The target is a head-tail adaptor protein from Deinococcus: MTSVATVIDLVPGAVGVLGEPTAPSWAPREGTLPCASFPISRQGLERAQLLKVTATREVFLNPIPLNPSTTRLNVDGTTYAVKDSREWPQVTVVLAEEVN

The starting design is a 91-residue minibinder: NSENLSEEEAEKLGEIAYKLLDAFNEVIDLFESGELSKDEAIDKVLDKALSIIEEAKKLAESLGYSDAFVREAINFVNFLYLGALTYLASQ

This is the structural model for those sequences.
Amino acid sequence: MTSVATVIDLVPGAVGVLGEPTAPSWAPREGTLPCASFPISRQGLERAQLLKVTATREVFLNPIPLNPSTTRLNVDGTTYAVKDSREWPQVTVVLAEEVN
Amino acid sequence: NSENLSEEEAEKLGEIAYKLLDAFNEVIDLFESGELSKDEAIDKVLDKALSIIEEAKKLAESLGYSDAFVREAINFVNFLYLGALTYLASQ
């Protein structure tokens, strides 16, 4: 049974009526992606340690470029920060941490 | 697909996931270098997927893992296999 993910991007705010910048917001992309999600493995923890990030989940997605600084994932109703994203020809592997 | 796996089962599932990823990457590397045709690579990724499923079943029997572990392992292998098949078919 495959989970589903929604990609959420940090998008710039609209300009105000005077042309000033406004606050950015997190906006979900259209559609969902099948994914496989499970608690972070030892291999994932070793990579998180190497990168000096904290992660509690691994999420495998169909190949998709993700930028950790501007991307979150909602997996089955829970929103995660993307702490690392590795792309292979057949899969993208994400190290993720729940957003508080 | 739930949070019902024990910590040991989840760790083993992660080991299986990376083992299969490495196996598929090996086949895909041989395809991209020209050593395997598309059809040969497709056959080999299927063989790797079936082999890993059998390994997961035997491991679960040996270690007393739950039916949920076997289901999650099969689901993961199918997910990754379809990704590899999709990539190869598009080439």
């Amino acid at each position: 049974m495959t989970s589903v993910a929604t990609v959420i991007d940090l998008v710039p705010g609209a300009v105000g009526v005077l042309g000033e910048p406004t606050a950015p917001s997190w906006a979900p992309r259209e559609g969902t992606l099948p994914c496989a999600s499970f608690p972070i493995s030892r291999q994932g923890l070793e990579r998180a340690q190497l990168l000096k990030v904290t992660a509690t989940r691994e999420v495998f997605l169909n190949p998709i470029p993700l930028n950790p600084s501007t991307t979150r994932l909602n997996v089955d109703g829970t929103t995660y920060a993307v702490k690392d994203s590795r792309e292979w020809p057949q899969v993208t592997v994400v190290l993720a941490e729940e957003v508080n | 697909n739930s949070e019902n796996l024990s910590e040991e089962e989840a760790e083993k599932l992660g080991e299986i996931a990376y083992k299969l990823l490495d196996a598929f990457n090996e086949v895909i590397d041989l395809f991209e270098s020209g050593e395997l045709s598309k059809d040969e690579a497709i056959d080999k990724v299927l063989d790797k997927a079936l082999s890993i499923i059998e390994e997961a079943k035997k491991l679960a029997e040996s270690l007393g893992y739950s039916d949920a572990f076997v289901r999650e392992a099969i689901n993961f292998v199918n997910f990754l296999y379809l990704g590899a098949l999709t990539y190869l078919a598009s080439q």

The target site centers on strands bearing nonpolar side chains, including F38, F60, W88 and V91, alongside polar S41, E58, R86 and Q90. The binder meets it with helices 1 and 3.

All structures and binding effects here are computed rather than measured. Each design edits the parent sequence, meaning the best binder so far.

## Design 1: G14V

Binder G14, in helix 1, only grazes target F38 and S41. In what direction, if any, would G14V move binding?

Result: Upward, by prediction. V14 rests against target F38, S41 and F60, probably filling space that glycine leaves empty beside the aromatic rings. G14V enters the parent sequence.

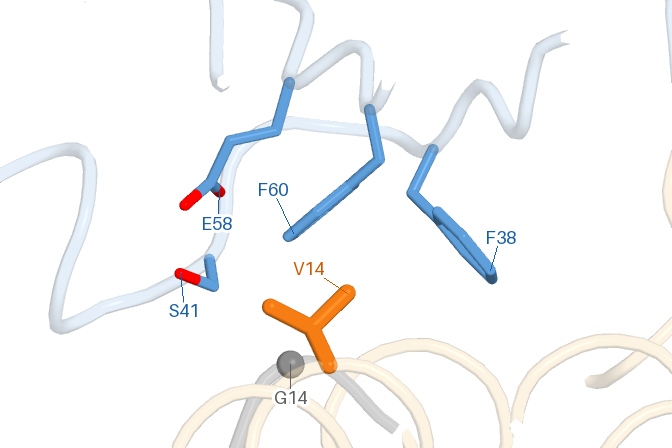
G14V, with the old residue gray, the new one orange, and target F38, S41, E58 and F60 blue. Each close-up shows one of several predicted models, with close polar atoms joined by dashes; only those that persist from model to model count as bonds in the text.

## Design 2: F79N

Binder F79, in helix 3, lies against target P34, C35, F60, L61 and N62. What's the likely effect of F79N?

Result: Likely a large loss in predicted binding, with no reliable placement of the binder. Small, polar asparagine presumably cannot replace the ring's broad nonpolar contact. F79 stays.

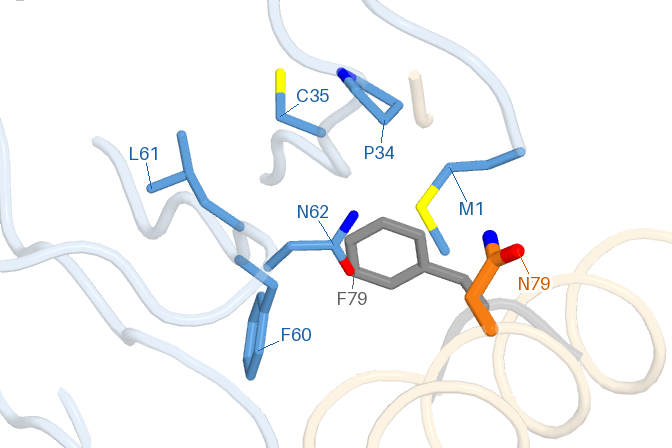
F79N beside target P34, C35, F60, L61 and N62.

## Design 3: Y18F, E72D

In helix 1, binder Y18 touches target Q43, E58 and F60 and hydrogen-bonds to E58 and R86. In helix 3, binder E72 hydrogen-bonds to the backbone of target M1. What's the binding outcome of Y18F with E72D?

Result: A predicted reduction, so neither is kept. F18 contacts target F60, R86, W88 and V93, and D72 still touches target M1, but the hydrogen bonds disappear. Either the missing hydroxyl or the shorter acid could be responsible.

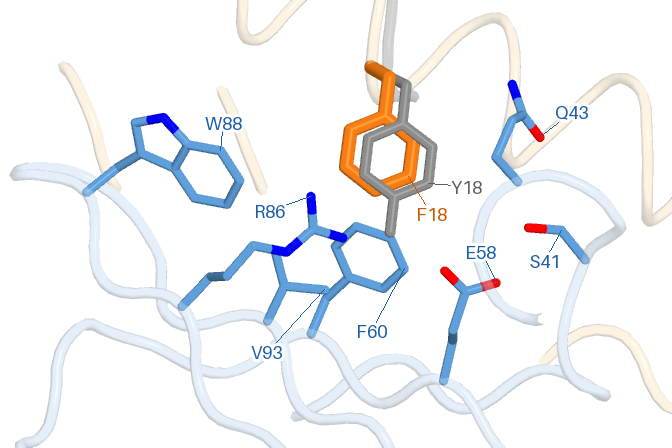
Y18F among target E58, F60, R86, W88 and V93.

## Design 4: Y18Q

Binder Y18 offers a ring to target F60 and a hydroxyl to target E58 and R86. Which way, if any, would Y18Q move binding?

Result: Sharply downward in the prediction, leaving no dependable bound structure. Glutamine can hydrogen-bond, so tyrosine's ring and reach probably matter too. Y18 stays.

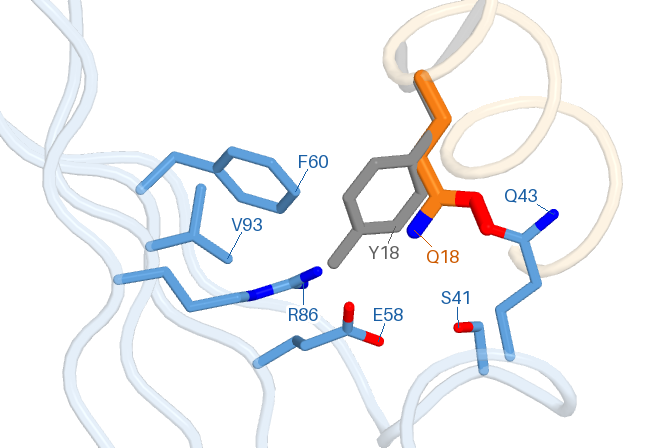
Y18Q near target Q43, E58, F60 and R86.

## Design 5: L13M

Binder L13, in helix 1, leans on target F38. What's the likely effect of L13M?

Result: Likely no real change in computed binding. M13 also meets target F38, suggesting that either flexible, nonpolar side chain serves. The parent sequence keeps L13.

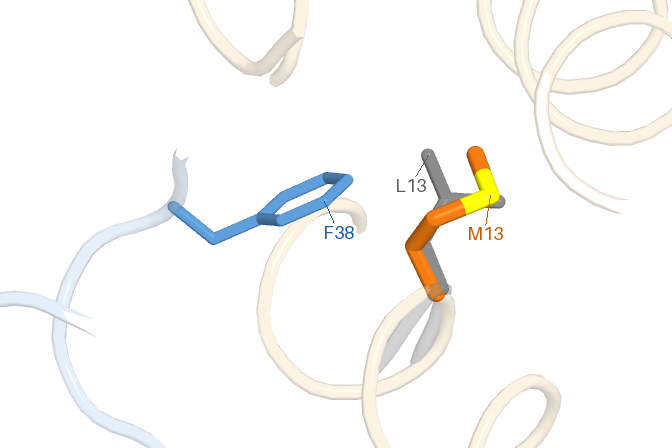
L13M beside target F38.

## Design 6: G83E

Binder G83, in helix 3, lightly brushes target Q90. What's the binding outcome of G83E?

Result: A predicted reduction. E83 reaches target N62, Q90 and V91, but binder N25 loses its hydrogen bond to target Q90, and binder L80 loses its packing against target V91. The added bulk and charge may disturb the fit around this loop. G83 stays.

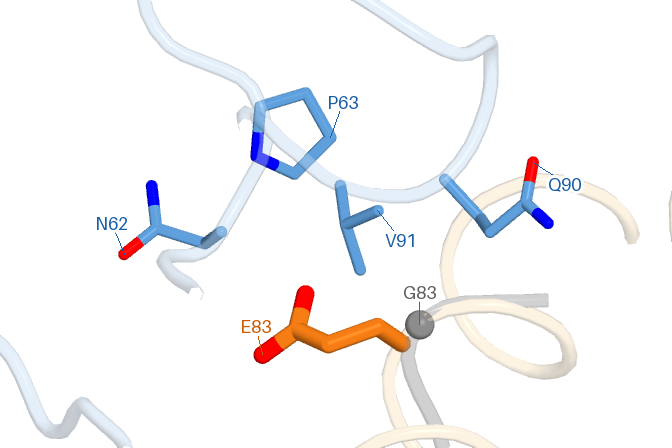
G83E near target N62, P63, Q90 and V91.

## Design 7: L21Y

Binder L21, in helix 1, sits against target Q90 and V91. In what direction, if any, would L21Y move binding?

Result: Steeply downward, as modelled, and the binder's position becomes uncertain. Tyrosine may be too bulky or polar for the space leucine occupies. L21 stays.

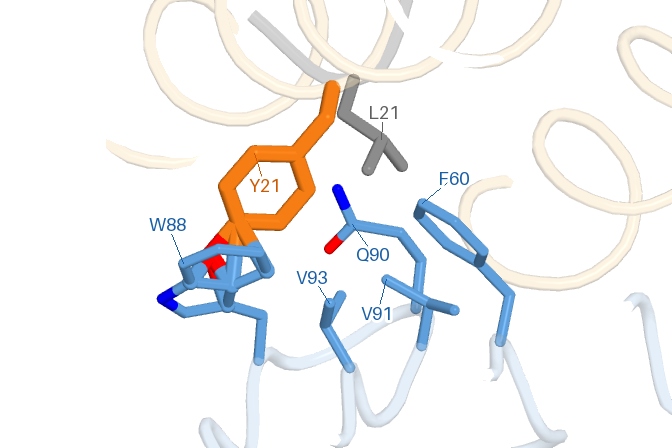
L21Y among target F60, W88, Q90 and V91.

## Design 8: E72L, F76E, L80V

Along binder helix 3, E72 contacts target M1, F76 covers target A36, F38 and F60, and L80 meets target V91. What's the likely effect of E72L, F76E and L80V together?

Result: Likely a large loss in predicted binding, without a trustworthy model of the complex. Putting a charge against the aromatic patch through F76E is a plausible cause, though no edit is isolated. None is kept.

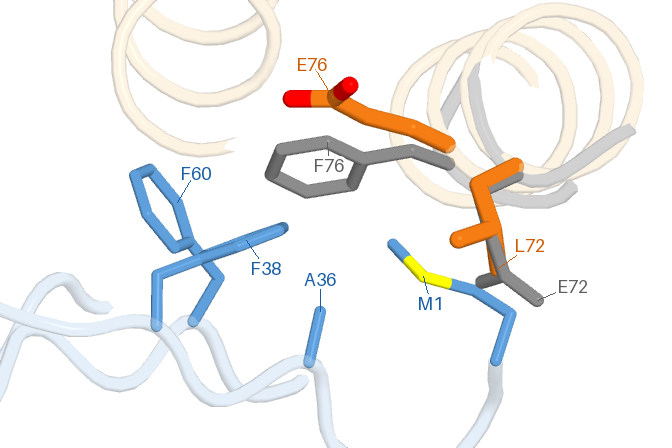
F76E and E72L with target M1, A36, F38 and F60.

## Design 9: V14I, F76Y, F79L

Binder V14 and F76 both touch target F38 and F60, while binder F79 spans target P34, C35 and F60 through N62. What's the binding outcome of V14I, F76Y and F79L?

Result: A predicted reduction, with no reliable contacts to inspect. Even conservative changes may together spoil the fit around target F60. The parent sequence is unchanged.

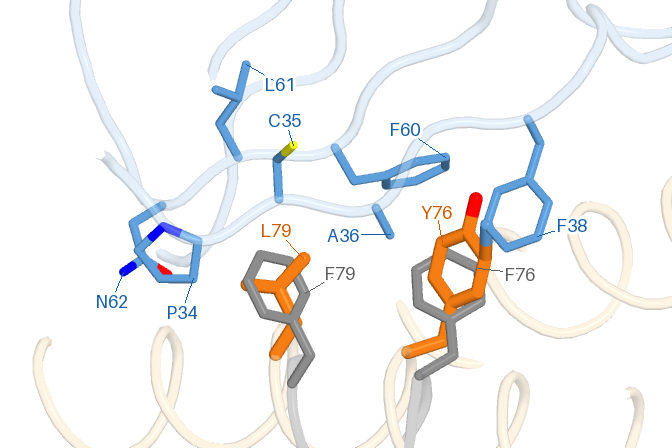
F79L and F76Y near target P34, A36, F38 and F60.

## Design 10: F24Y, L80N

Binder F24, in helix 1, skims target Q90, and binder L80 contacts target V91. Which way, if any, would F24Y with L80N move binding?

Result: Far downward, by prediction, with no clear docking arrangement. Asparagine may suit leucine's nonpolar surroundings poorly, although the new hydroxyl at position 24 could contribute. Both edits are dropped.

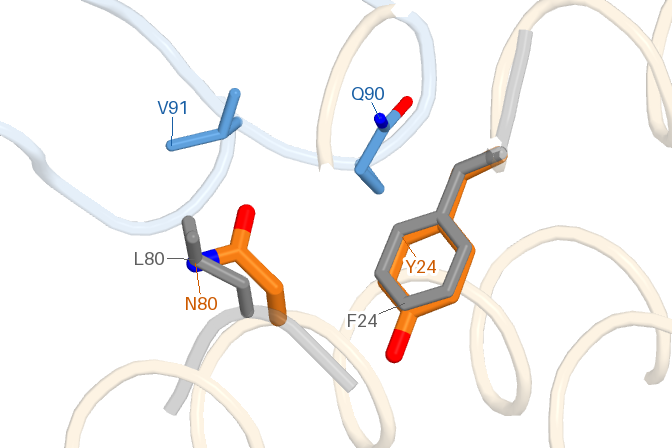
L80N and F24Y beside target Q90 and V91.

## Design 11: E3Y, E72V

Binder E3, in the opening loop, has no consistent target contact, while binder E72 touches target M1 and hydrogen-bonds to its backbone. What's the likely effect of E3Y with E72V?

Result: Likely a gain in computed binding. Y3 lies against target M1 and F38 and hydrogen-bonds to target S3 and the S37 backbone. V72 touches target M1 without the hydrogen bond. Tyrosine's added contacts plausibly help, but the edits are not tested separately. Both join the parent sequence.

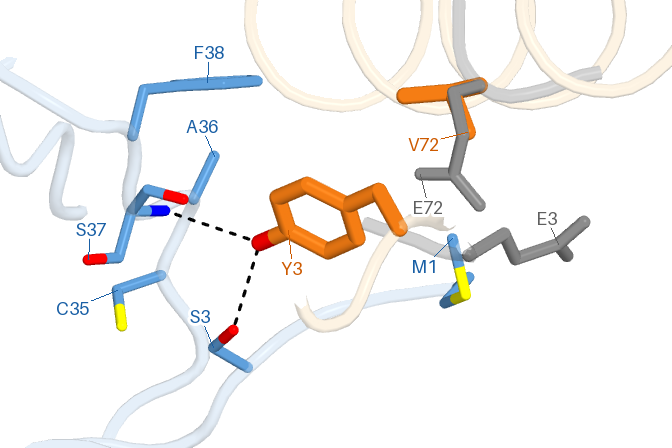
E3Y and E72V with target M1, S3, S37 and F38.

## Design 12: L80T

In this parent sequence, binder L80 only grazes target V91. What's the binding outcome of L80T?

Result: A large predicted reduction. T80 contacts target Q90, and binder F76 loses its packing against target F38. Leucine may support the arrangement of neighboring side chains in a way that smaller, polar threonine cannot. L80 stays.

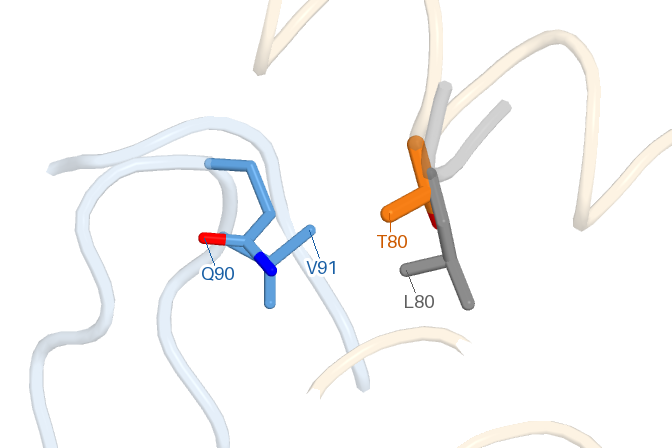
L80T near target Q90 and V91.

## Design 13: N1S

Binder N1, at the tip of the opening loop, makes no lasting target contact. In what direction, if any, would N1S move binding?

Result: Upward, as modelled. S1 makes no lasting contact either, so the contacts do not explain the gain. N1S is carried forward.

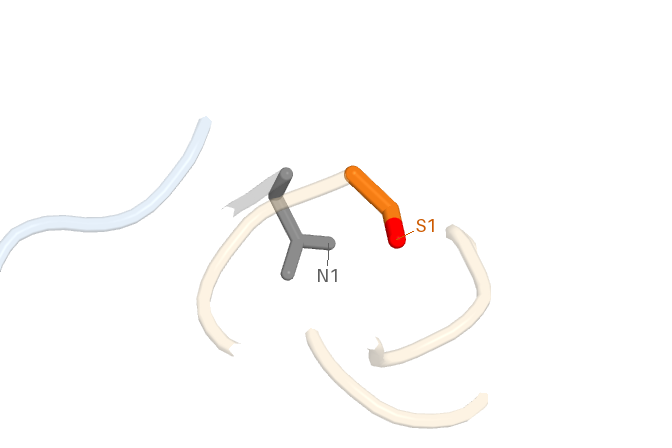
N1S, with no target residue close enough to draw.

## Design 14: L5V, N25D, F79Y

Binder loop residue L5 has no regular target partner. Binder N25, in helix 1, hydrogen-bonds to target Q90, and binder F79 covers target P34, C35 and F60 through N62. What's the likely effect of L5V, N25D and F79Y?

Result: Likely a loss in predicted binding. Y79 hydrogen-bonds to the target backbone at P34, F60 and N62, but its packing narrows to target P34 and L61. D25 loses the bond to target Q90, and V5 remains unengaged. The new bonds may not repay these losses. None of the edits is kept.

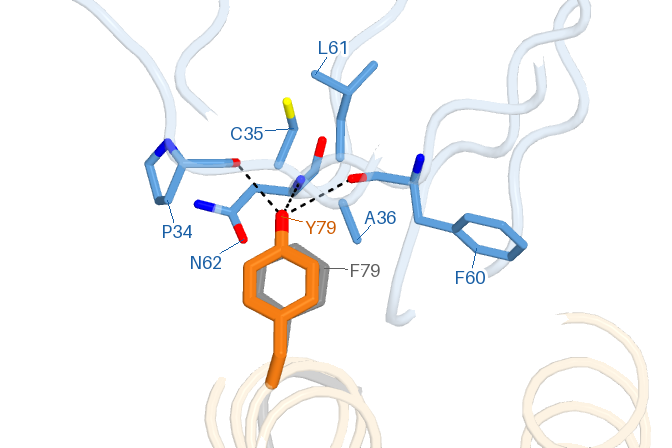
F79Y beside target P34, F60, L61 and N62.

## Design 15: A10S, E11D, F24Q

Along binder helix 1, A10 brushes target F38, and F24 brushes target Q90. Binder E11 contacts target S41 and R42, hydrogen-bonding to the latter's backbone. What's the binding outcome of A10S, E11D and F24Q?

Result: A predicted improvement. S10 grazes target F38 and P39, D11 preserves glutamate's contacts, and Q24 touches and hydrogen-bonds to target Q90. The backbone of binder L21 also bonds to that glutamine. Better polar pairing there may explain the gain, though no edit earns sole credit. All three are kept.

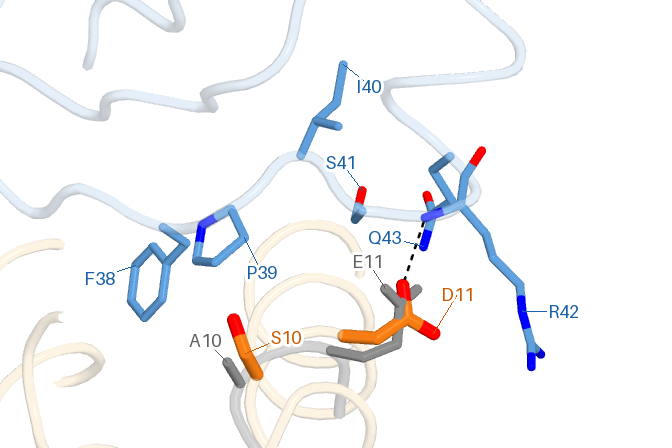
E11D and A10S near target F38, P39, S41 and R42.

## Design 16: S2N, D11E, N25D

Binder loop residue S2 skims target R57, and binder D11 contacts target S41 and R42. Binder N25 touches target W88 and hydrogen-bonds to target Q90. Which way, if any, would S2N, D11E and N25D move binding?

Result: Downward, by prediction. N2 has no stable contact, and E11 matches aspartate's contacts. D25 still touches target W88, but both it and the binder L21 backbone lose their bonds to target Q90. Charged aspartate lacks asparagine's hydrogen-bond donor, which may explain both designs containing N25D. None of the edits is kept.

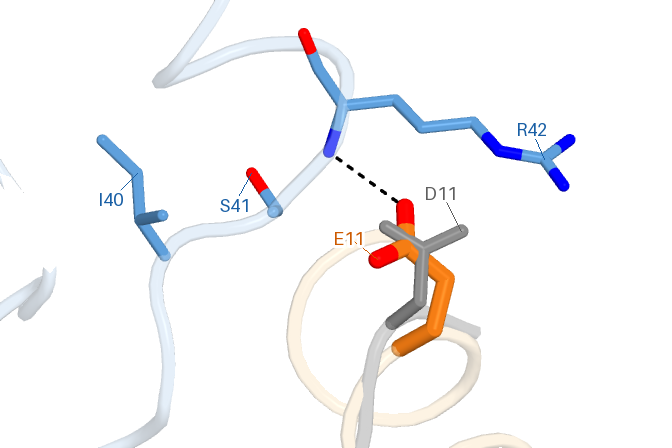
D11E beside target I40, S41 and R42.

## What this target wants

Design 15 is the best overall: SSYNLSEEESDKLVEIAYKLLDAQNEVIDLFESGELSKDEAIDKVLDKALSIIEEAKKLAESLGYSDAFVRVAINFVNFLYLGALTYLASQ

It carries N1S, E3Y, A10S, E11D, G14V, F24Q and E72V. It is predicted to bind far better than the starting design, with a confidently modelled interface.

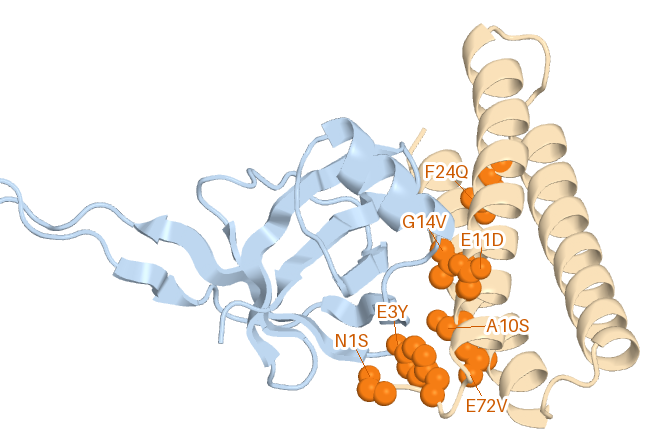
The final complex, with the target pale blue, the binder pale orange, and side chains changed from the start as orange spheres.

The predictions favor nonpolar coverage of the patch around target F38 and F60, using valine at binder position 14, phenylalanines at 76 and 79, and leucine or methionine at 13. Binder leucines 21 and 80 suit the region around target V91.

Around that center, they favor side chains that both pack and hydrogen-bond. Binder Y18 pairs with target E58 and R86, binder Q24 and N25 with target Q90, binder D11 with the target R42 backbone, and binder Y3 with target S3 and S37. Support for positions 3, 11, 24 and 25 comes only from combined edits.

The predictions argue against smaller polar replacements at binder positions 18, 79 and 80, tyrosine at 21 and glutamate at 83. Less directly, they also discourage acidic side chains at 25 and 76.